# Designing a minibinder for Protein-L-isoaspartate O-methyltransferase from Petrotoga mobilis

Target sequence: MDFEKESRMMVEYQLKRRGISDEKVLNAFLKVKRHLFVPKDLERYAYDDCPLPIGEGQTISQPYIIGLMLQLLELRENDVVLEIGTGSGYQTALLAEIVRLVYTIERNETLAQRAKNKFEELGYKNIVLEVGDGTKGWTKEEIEFDGIIVSAAAPKVPEPLFSQLKIGGRMVIPIGSRTFQRLHKITKLEDGNMKVEYSDGCMFVPLIGEYGW

Starting binder: MDLEEIYENMQAFMHKFDGKKYVEFFQFDENGKLKKRKVIELPESDNDLSEEEWEALFEELLEEFLAEQ

Folding the sequences together gives this model.
């Protein structure tokens, strides 16, 4: 199996040709080896344009939807970003290749420990991971983020997450019912108000927590 | 399998390709193995669909996906 070739094909056909053009995002996809974040017996499917199971009832997301969400965030190399739902750690690693510092929250202790081990093995020094209810935001200290990404659907924007967004910061989150959501791009304006831009309809797994489901 | 369990094992994402819009549905079994996958071309619609009309369209496509076998 030639994973390097599979990675280049994924970037060309699943990302570039579907409108993902942010070079920082595309380069991150080329650097982060997706096959290292899936179960060993599923490595041959790692570069398919499909979510894959990672245990604990969770999946590693479709490459395309990750690329779209990362592009919508308008990431910059000096950003500090919060991720809700560490999962396999794949999207976390993509973020870590792009921005200065990634904070990530995982509700499931088994997945969190697995991801933490993966980050150590791969040598990432700019990821801070905590186990907890991500809908409450980062509760270990007072902090605001340049970007927030939520890879699970909520019934409405979790107020703690919006409160932790910097002025001019962006949040990408699916919002809607259990069966129909729209991807929201949220910007915190100078006056503290929320600007909402809608993207396409989608169906994500539910965001479980006090300010989610 | 009840409806809630079915939805918990599904994901769906829209994309554009060559000027057309599509939705792609993924359905997994209880062990996380891909059970069914389908790309459905969206009808050409103007941008005036209300939130309710959009939700109804998406639910119709979801029902079509689940009924196919």
């Amino acid at each position: 199996m030639d994973f390097e070739k599979e990675s280049r094909m994924m970037v060309e056909y699943q990302l570039k040709r579907r409108g993902i053009s942010d070079e920082k995002v595309l380069n991150a996809f080329l650097k982060v080896k997706r096959h290292l974040f899936v179960p060993k017996d599923l490595e041959r499917y790692a570069y398919d344009d499909c979510p894959l199971p990672i245990g604990e009832g969770q999946t590693i997301s479709q490459p395309y939807i990750i690329g779209l969400m990362l592009q919508l965030l308008e990431l910059r190399e000096n950003d500090v970003v919060l991720e809700i739902g560490t999962g396999s750690g794949y999207q976390t690693a993509l973020l870590a290749e792009i921005v200065r510092l990634v904070y990530t929250i995982e509700r499931n202790e088994t997945l969190a420990q697995r991801a933490k081990n993966k980050f150590e093995e791969l040598g990432y020094k700019n990821i801070v991971l905590e186990v907890g209810d991500g809908t409450k935001g980062w509760t270990k200290e007072e902090i605001e983020f340049d970007g927030i990404i939520v890879s699970a659907a909520a019934p409405k924007v979790p107020e703690p997450l919006f409160s932790q967004l910097k002025i001019g910061g962006r949040m990408v989150i699916p919002i809607g019912s259990r069966t129909f959501q729209r991807l929201h791009k949220i910007t915190k304006l100078e006056d503290g108000n929320m600007k909402v831009e809608y993207s396409d309809g989608c169906m994500f797994v539910p965001l479980i927590g006090e300010y989610g489901w | 399998m009840d409806l809630e369990e079915i939805y918990e094992n599904m994901q769906a994402f829209m994309h554009k390709f060559d000027g057309k819009k599509y939705v792609e549905f993924f359905q997994f079994d209880e062990n996380g193995k891909l059970k069914k996958r389908k790309v459905i071309e969206l009808p050409e619609s103007d941008n005036d669909l209300s939130e309710e009309e959009w939700e109804a369209l998406f639910e119709e496509l979801l029902e079509e996906f689940l009924a196919e076998q």

All structures here are predicted, and every verdict on binding is computed from their interfaces rather than measured.

## The first helix and the strands

What happens when the binder takes the mutations E4R and M10L? The pair is predicted to destabilize the complex, so the starting design remains the baseline. Binder Glu4, in the first helix, loses its salt bridge to the target's Arg178, as does nearby Glu8. On the first strand, Leu10 touches target Met203 just as methionine did. Placing a positive charge near the target's arginine is a plausible cause, though the mutations are not tested separately.

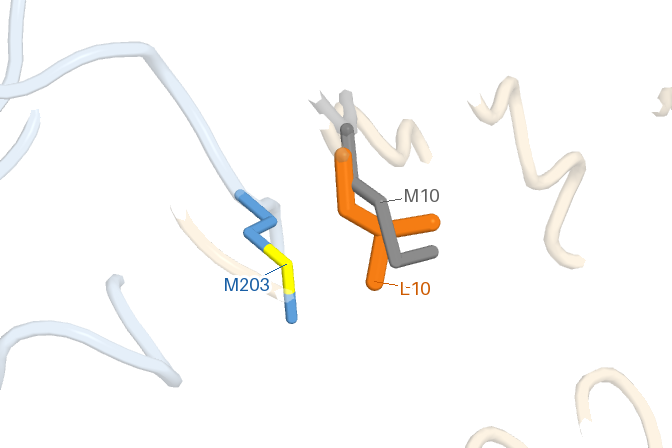
M10L beside target Met203, with the old side chain gray, the new one orange and target residues blue. Only one of the repeated predictions is pictured each time, with dashes for its possible hydrogen bonds; only those that persist from model to model count as bonds in the text.

How do F17N and F26V fare? They are predicted to destabilize the complex greatly and are dropped. Binder position 17 only grazes the target's Arg17 either way. On the second strand, Phe26 spans target Cys50, Pro51 and Gln62, whereas the shorter valine reaches only Pro51. Losing that broad aromatic cover probably contributes.

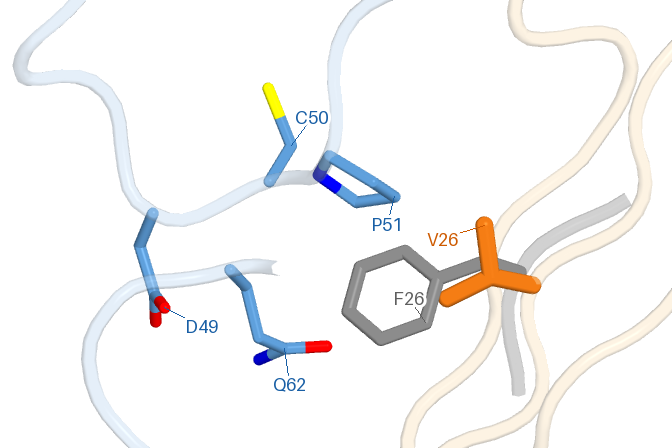
F26V with target Asp49, Cys50, Pro51 and Gln62.

## The loop after the second strand

What do G32A and K33Y do? Together they are predicted to stabilize the complex, and both enter the baseline. Binder Gly32 hardly meets the target, but alanine's methyl group rests against target Pro53 and Gly57. Lys33 has no lasting partner, while tyrosine lies against target Leu42 and Pro53. The loop appears to gain by covering this largely nonpolar patch.

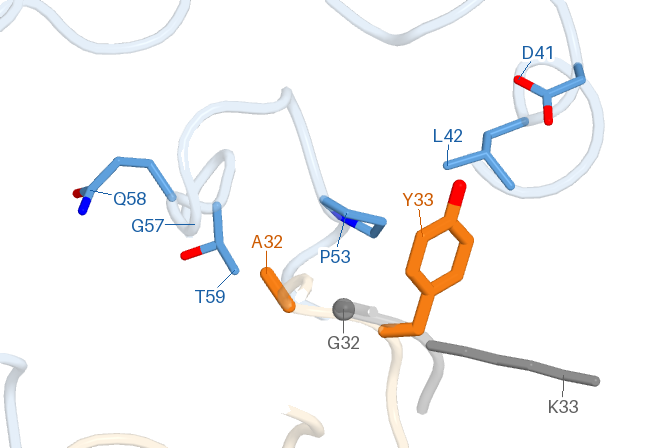
G32A and K33Y near target Leu42, Pro53 and Gly57.

## The third helix and the strands

What follows from E4V, E24D and F58Q? Predicted stability is about the same, and the baseline stands. Binder Val4 gives up the salt bridge to target Arg178. Asp24, like glutamate, hydrogen-bonds to target Gln62 while sitting near the like-charged Asp49. In the third helix, Gln58 trades phenylalanine's packing on target Phe180, Cys202 and Met203 for a hydrogen bond to the Thr179 backbone. That bond and a new salt bridge from binder Asp18 to target Arg17 may offset the losses.

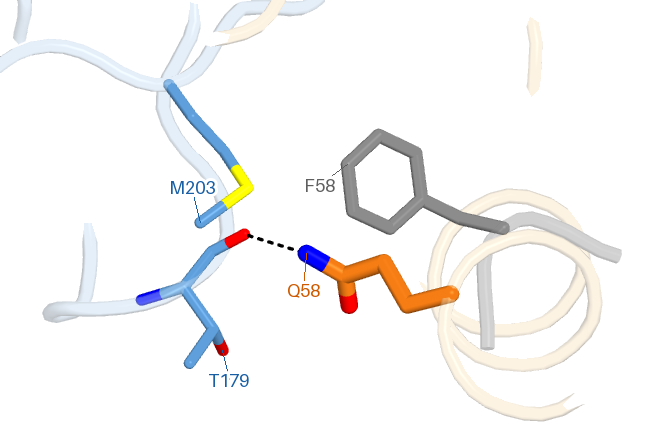
F58Q near target Thr179 and Met203, with the old binder laid onto the new pose.

And F28V, R37H and F58M? A large destabilization is predicted, so none is kept. Binder Val28 loses phenylalanine's contact with target Pro51, and His37 loses arginine's hydrogen bond to the target's Asp49 backbone. Met58 keeps only target Met203, without the hydrogen bond glutamine offered. Weakening several sites at once may explain the size of the drop.

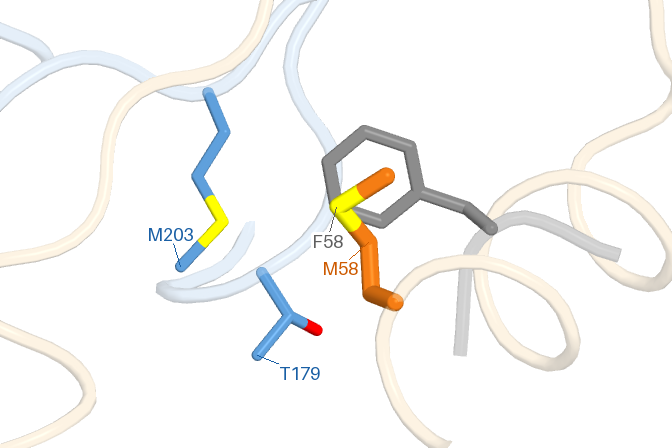
F58M near target Thr179 and Met203, with the old binder laid onto the new pose.

What comes of M10T and F58W? This round is predicted to stabilize the complex and becomes the baseline. Binder Thr10 preserves the contact with target Met203, and threonine generally suits strands. Trp58 leaves Met203 but packs against target Phe180, Gly201 and Cys202 and hydrogen-bonds to the Thr179 backbone. Tryptophan thus combines aromatic bulk with a hydrogen-bond donor, although its share of the gain is unknown.

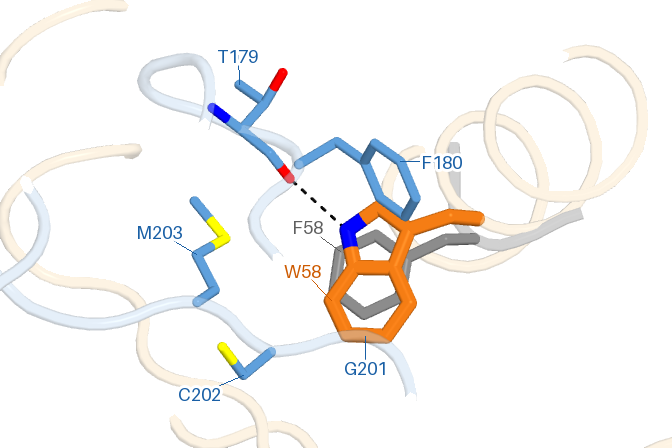
F58W among target Thr179, Phe180, Gly201, Cys202 and Met203.

## Charged and polar patches

How does the binder respond to H15F, E24H and W54E? The predicted complex is more stable, and all three are carried forward. Binder Phe15 offers target Arg18 and Tyr64 a less polar ring than histidine. His24 gives up the hydrogen bond to target Gln62 but removes a negative charge near Asp49, which binder Phe26 now touches. Glu54 replaces a tryptophan that by now only skims target Phe180, and takes over the Arg182 salt bridge from binder Glu51. Binder Met14 also gains a backbone hydrogen bond to target Gly201. Relief of charge repulsion may be part of the benefit.

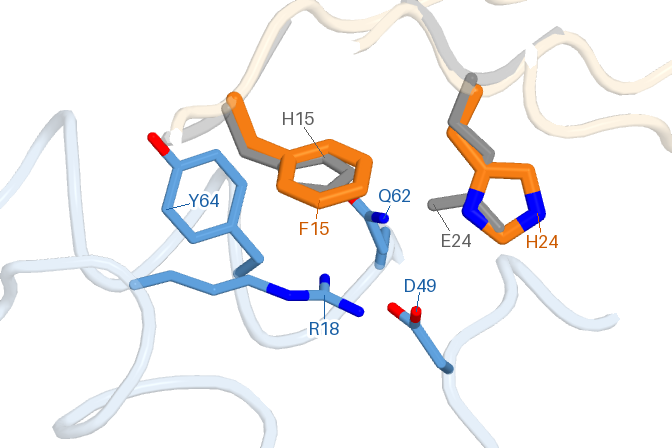
H15F and E24H with target Arg18, Asp49, Gln62 and Tyr64.

What about E4I, F17L and E54Q? Predicted stability hardly moves, and the baseline is retained. Binder Ile4 only brushes target Arg178, Leu17 lies against target Arg17 as phenylalanine does, and Gln54 turns the salt bridge with target Arg182 into a hydrogen bond. Neither salt bridge seems essential.

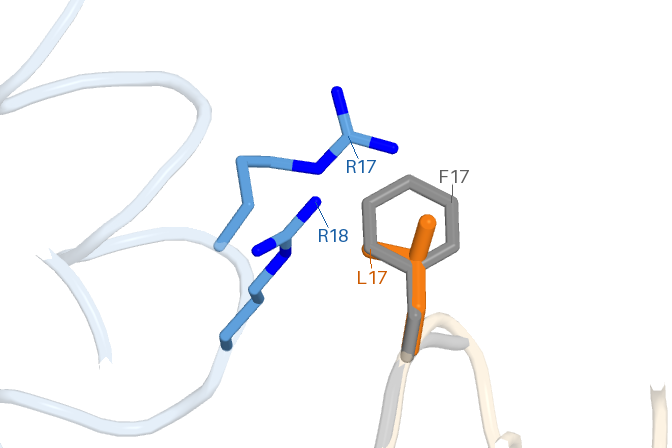
F17L beside target Arg17 and Arg18.

Where do F13N and K16R lead? They leave the complex about as stable in the prediction and are not adopted. Binder Phe13 contacts target Gln62, Ile65 and Phe204, while asparagine touches Tyr64 and Ile65. Arg16, replacing a lysine that scarcely reaches the target, forms a salt bridge with target Asp200, as does binder Lys21. These charge pairs may compensate for the missing ring.

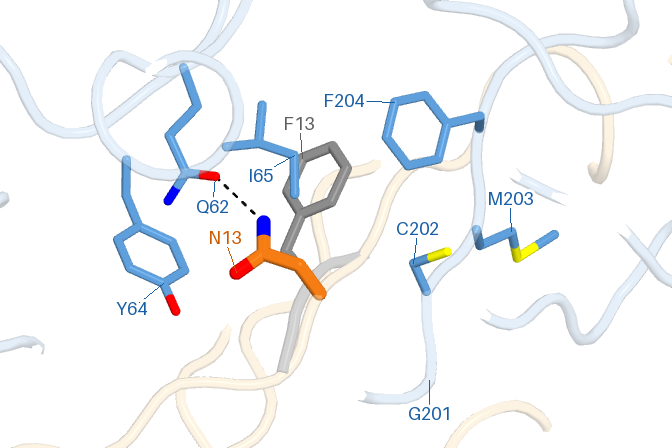
F13N near target Gln62, Tyr64, Ile65 and Phe204.

What is the effect of E8Q, F28N and R37H? No real change in stability is predicted, so the baseline holds. Binder Gln8 exchanges contact with target Pro206 for a hydrogen bond to the Gly57 backbone. Asn28 bonds to the backbone of target Pro51 instead of packing against it, and His37 again loses the bond to target Asp49. Unlike valine, asparagine replaces the ring's contact with a polar one, which may help explain why this combination is tolerated.

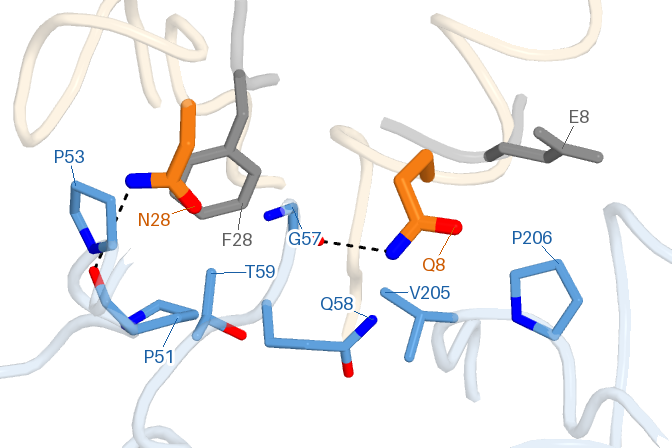
E8Q and F28N near target Pro51, Gly57 and Pro206.

## Around the target's Thr179 and Met203

What happens with A12K, F17Q and E54M? The trio is predicted to destabilize the complex sharply and is discarded. Binder Lys12 keeps alanine's backbone pairing with target Met203, adds packing on Cys202 and Met203, and hydrogen-bonds to the Thr179 backbone, while binder Trp58 loses its own bond there. Gln17 shifts from target Arg17 to Arg18. Met54 lets go of target Arg182, which returns to binder Glu51. The long lysine may compete with tryptophan for space.

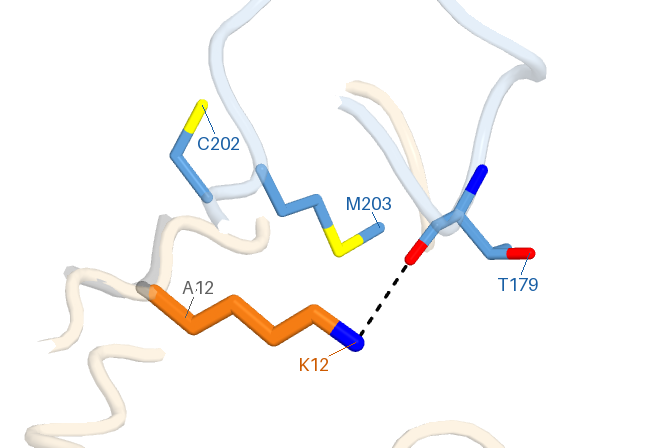
A12K with target Thr179, Cys202 and Met203.

How do Y7K and E51F compare with the baseline? Their predicted stability is similar, and neither is kept. Binder Lys7 retains tyrosine's contact with target Thr179 but not Met203, and Glu4 loses its salt bridge. Phe51 lies against target Phe180 and Arg182, where glutamate makes little contact. Gains in the third helix may balance losses in the first.

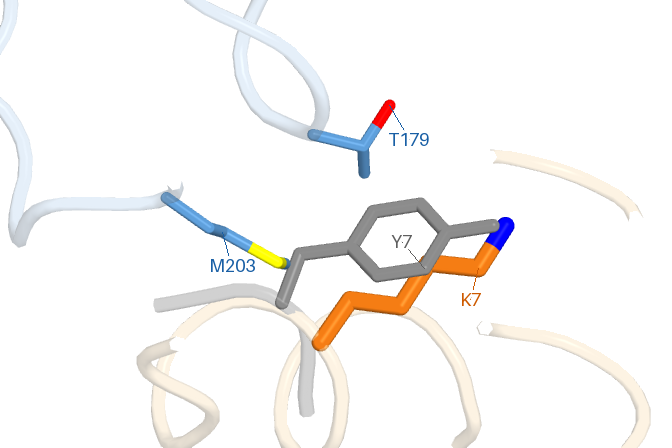
Y7K beside target Thr179 and Met203.

What do F17E and W58F bring? The modelled complex is neither stabilized nor destabilized appreciably, leaving the baseline in place. Binder Glu17 replaces ring packing with salt bridges to target Arg17 and Arg18. Phe58 loses the bond to target Thr179 but covers Phe180, Cys202 and Met203. Either the salt bridges compensate, or phenylalanine serves about as well as tryptophan.

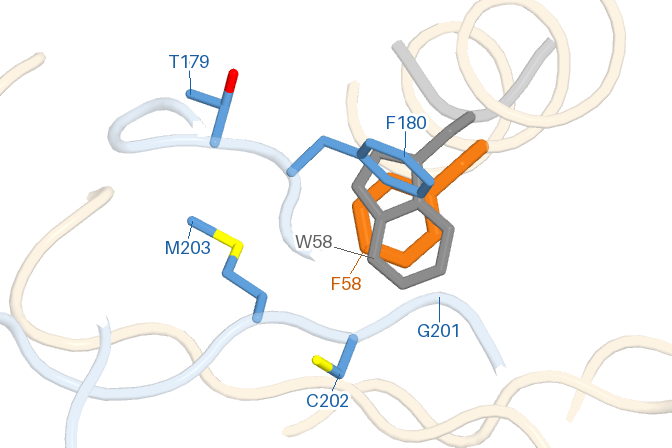
W58F among target Thr179, Phe180, Gly201, Cys202 and Met203.

## The rim of the interface

How do E30Q and E59R turn out? Stability is predicted to be essentially unchanged, and both are set aside. Binder Glu30 lightly touches target Gly57 and Glu59 hydrogen-bonds to target Thr179, but neither replacement holds a steady contact. These interactions appear dispensable.

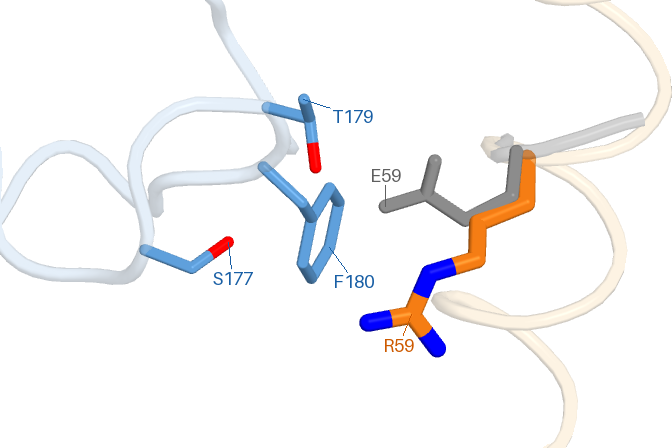
E59R near target Ser177, Thr179 and Phe180.

What results from A12L, F15L and Y33W? They are predicted to destabilize the complex substantially and are rejected. Binder Leu12 keeps the backbone pairing with target Met203 and adds side-chain packing there. Leu15 still meets target Arg18 and Tyr64, and Trp33 still meets target Leu42 and Pro53. These contacts do not explain the drop, though binder Met14 loses packing on target Gly201, and crowding at position 12 is again possible.

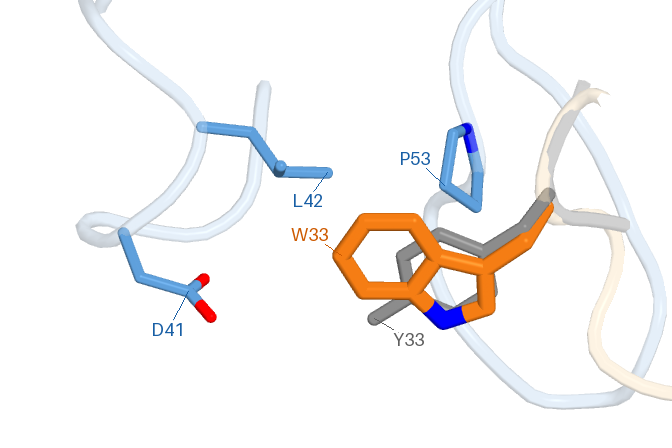
Y33W near target Asp41, Leu42 and Pro53.

## What this target wants

The best design carries M10T, H15F, E24H, G32A, K33Y, W54E and F58W. It is predicted to form a far more stable complex than the starting binder, with a confidently modelled interface.

Its sequence: MDLEEIYENTQAFMFKFDGKKYVHFFQFDENAYLKKRKVIELPESDNDLSEEEEEALWEELLEEFLAEQ

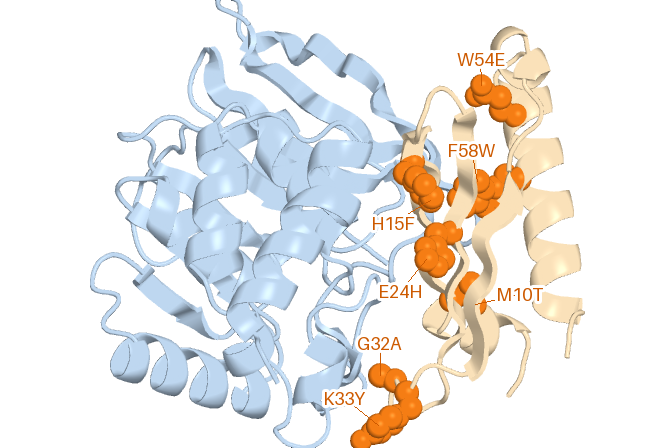
The final complex, with the target pale blue, the binder pale orange and side chains that differ from the start as orange spheres.

Since mutations come in groups, advice on single positions is inference. The predictions favor a binder strand whose Ala12 and Met14 pair with the backbone of target Met203 and Gly201, with an aromatic Phe15 against target Arg18 and Tyr64. They favor a broad ring at binder position 26 over target Cys50 and Pro51, and Ala32 with Tyr33 around target Pro53. In the binder's third helix, position 58 suits an aromatic side chain against target Phe180, and position 54 a polar partner for target Arg182.

The predictions argue against enlarging binder Ala12, shrinking Phe26, or trimming positions 28 and 58 without a replacement hydrogen bond. They also suggest keeping like charges away from the target's Asp49 and Arg178.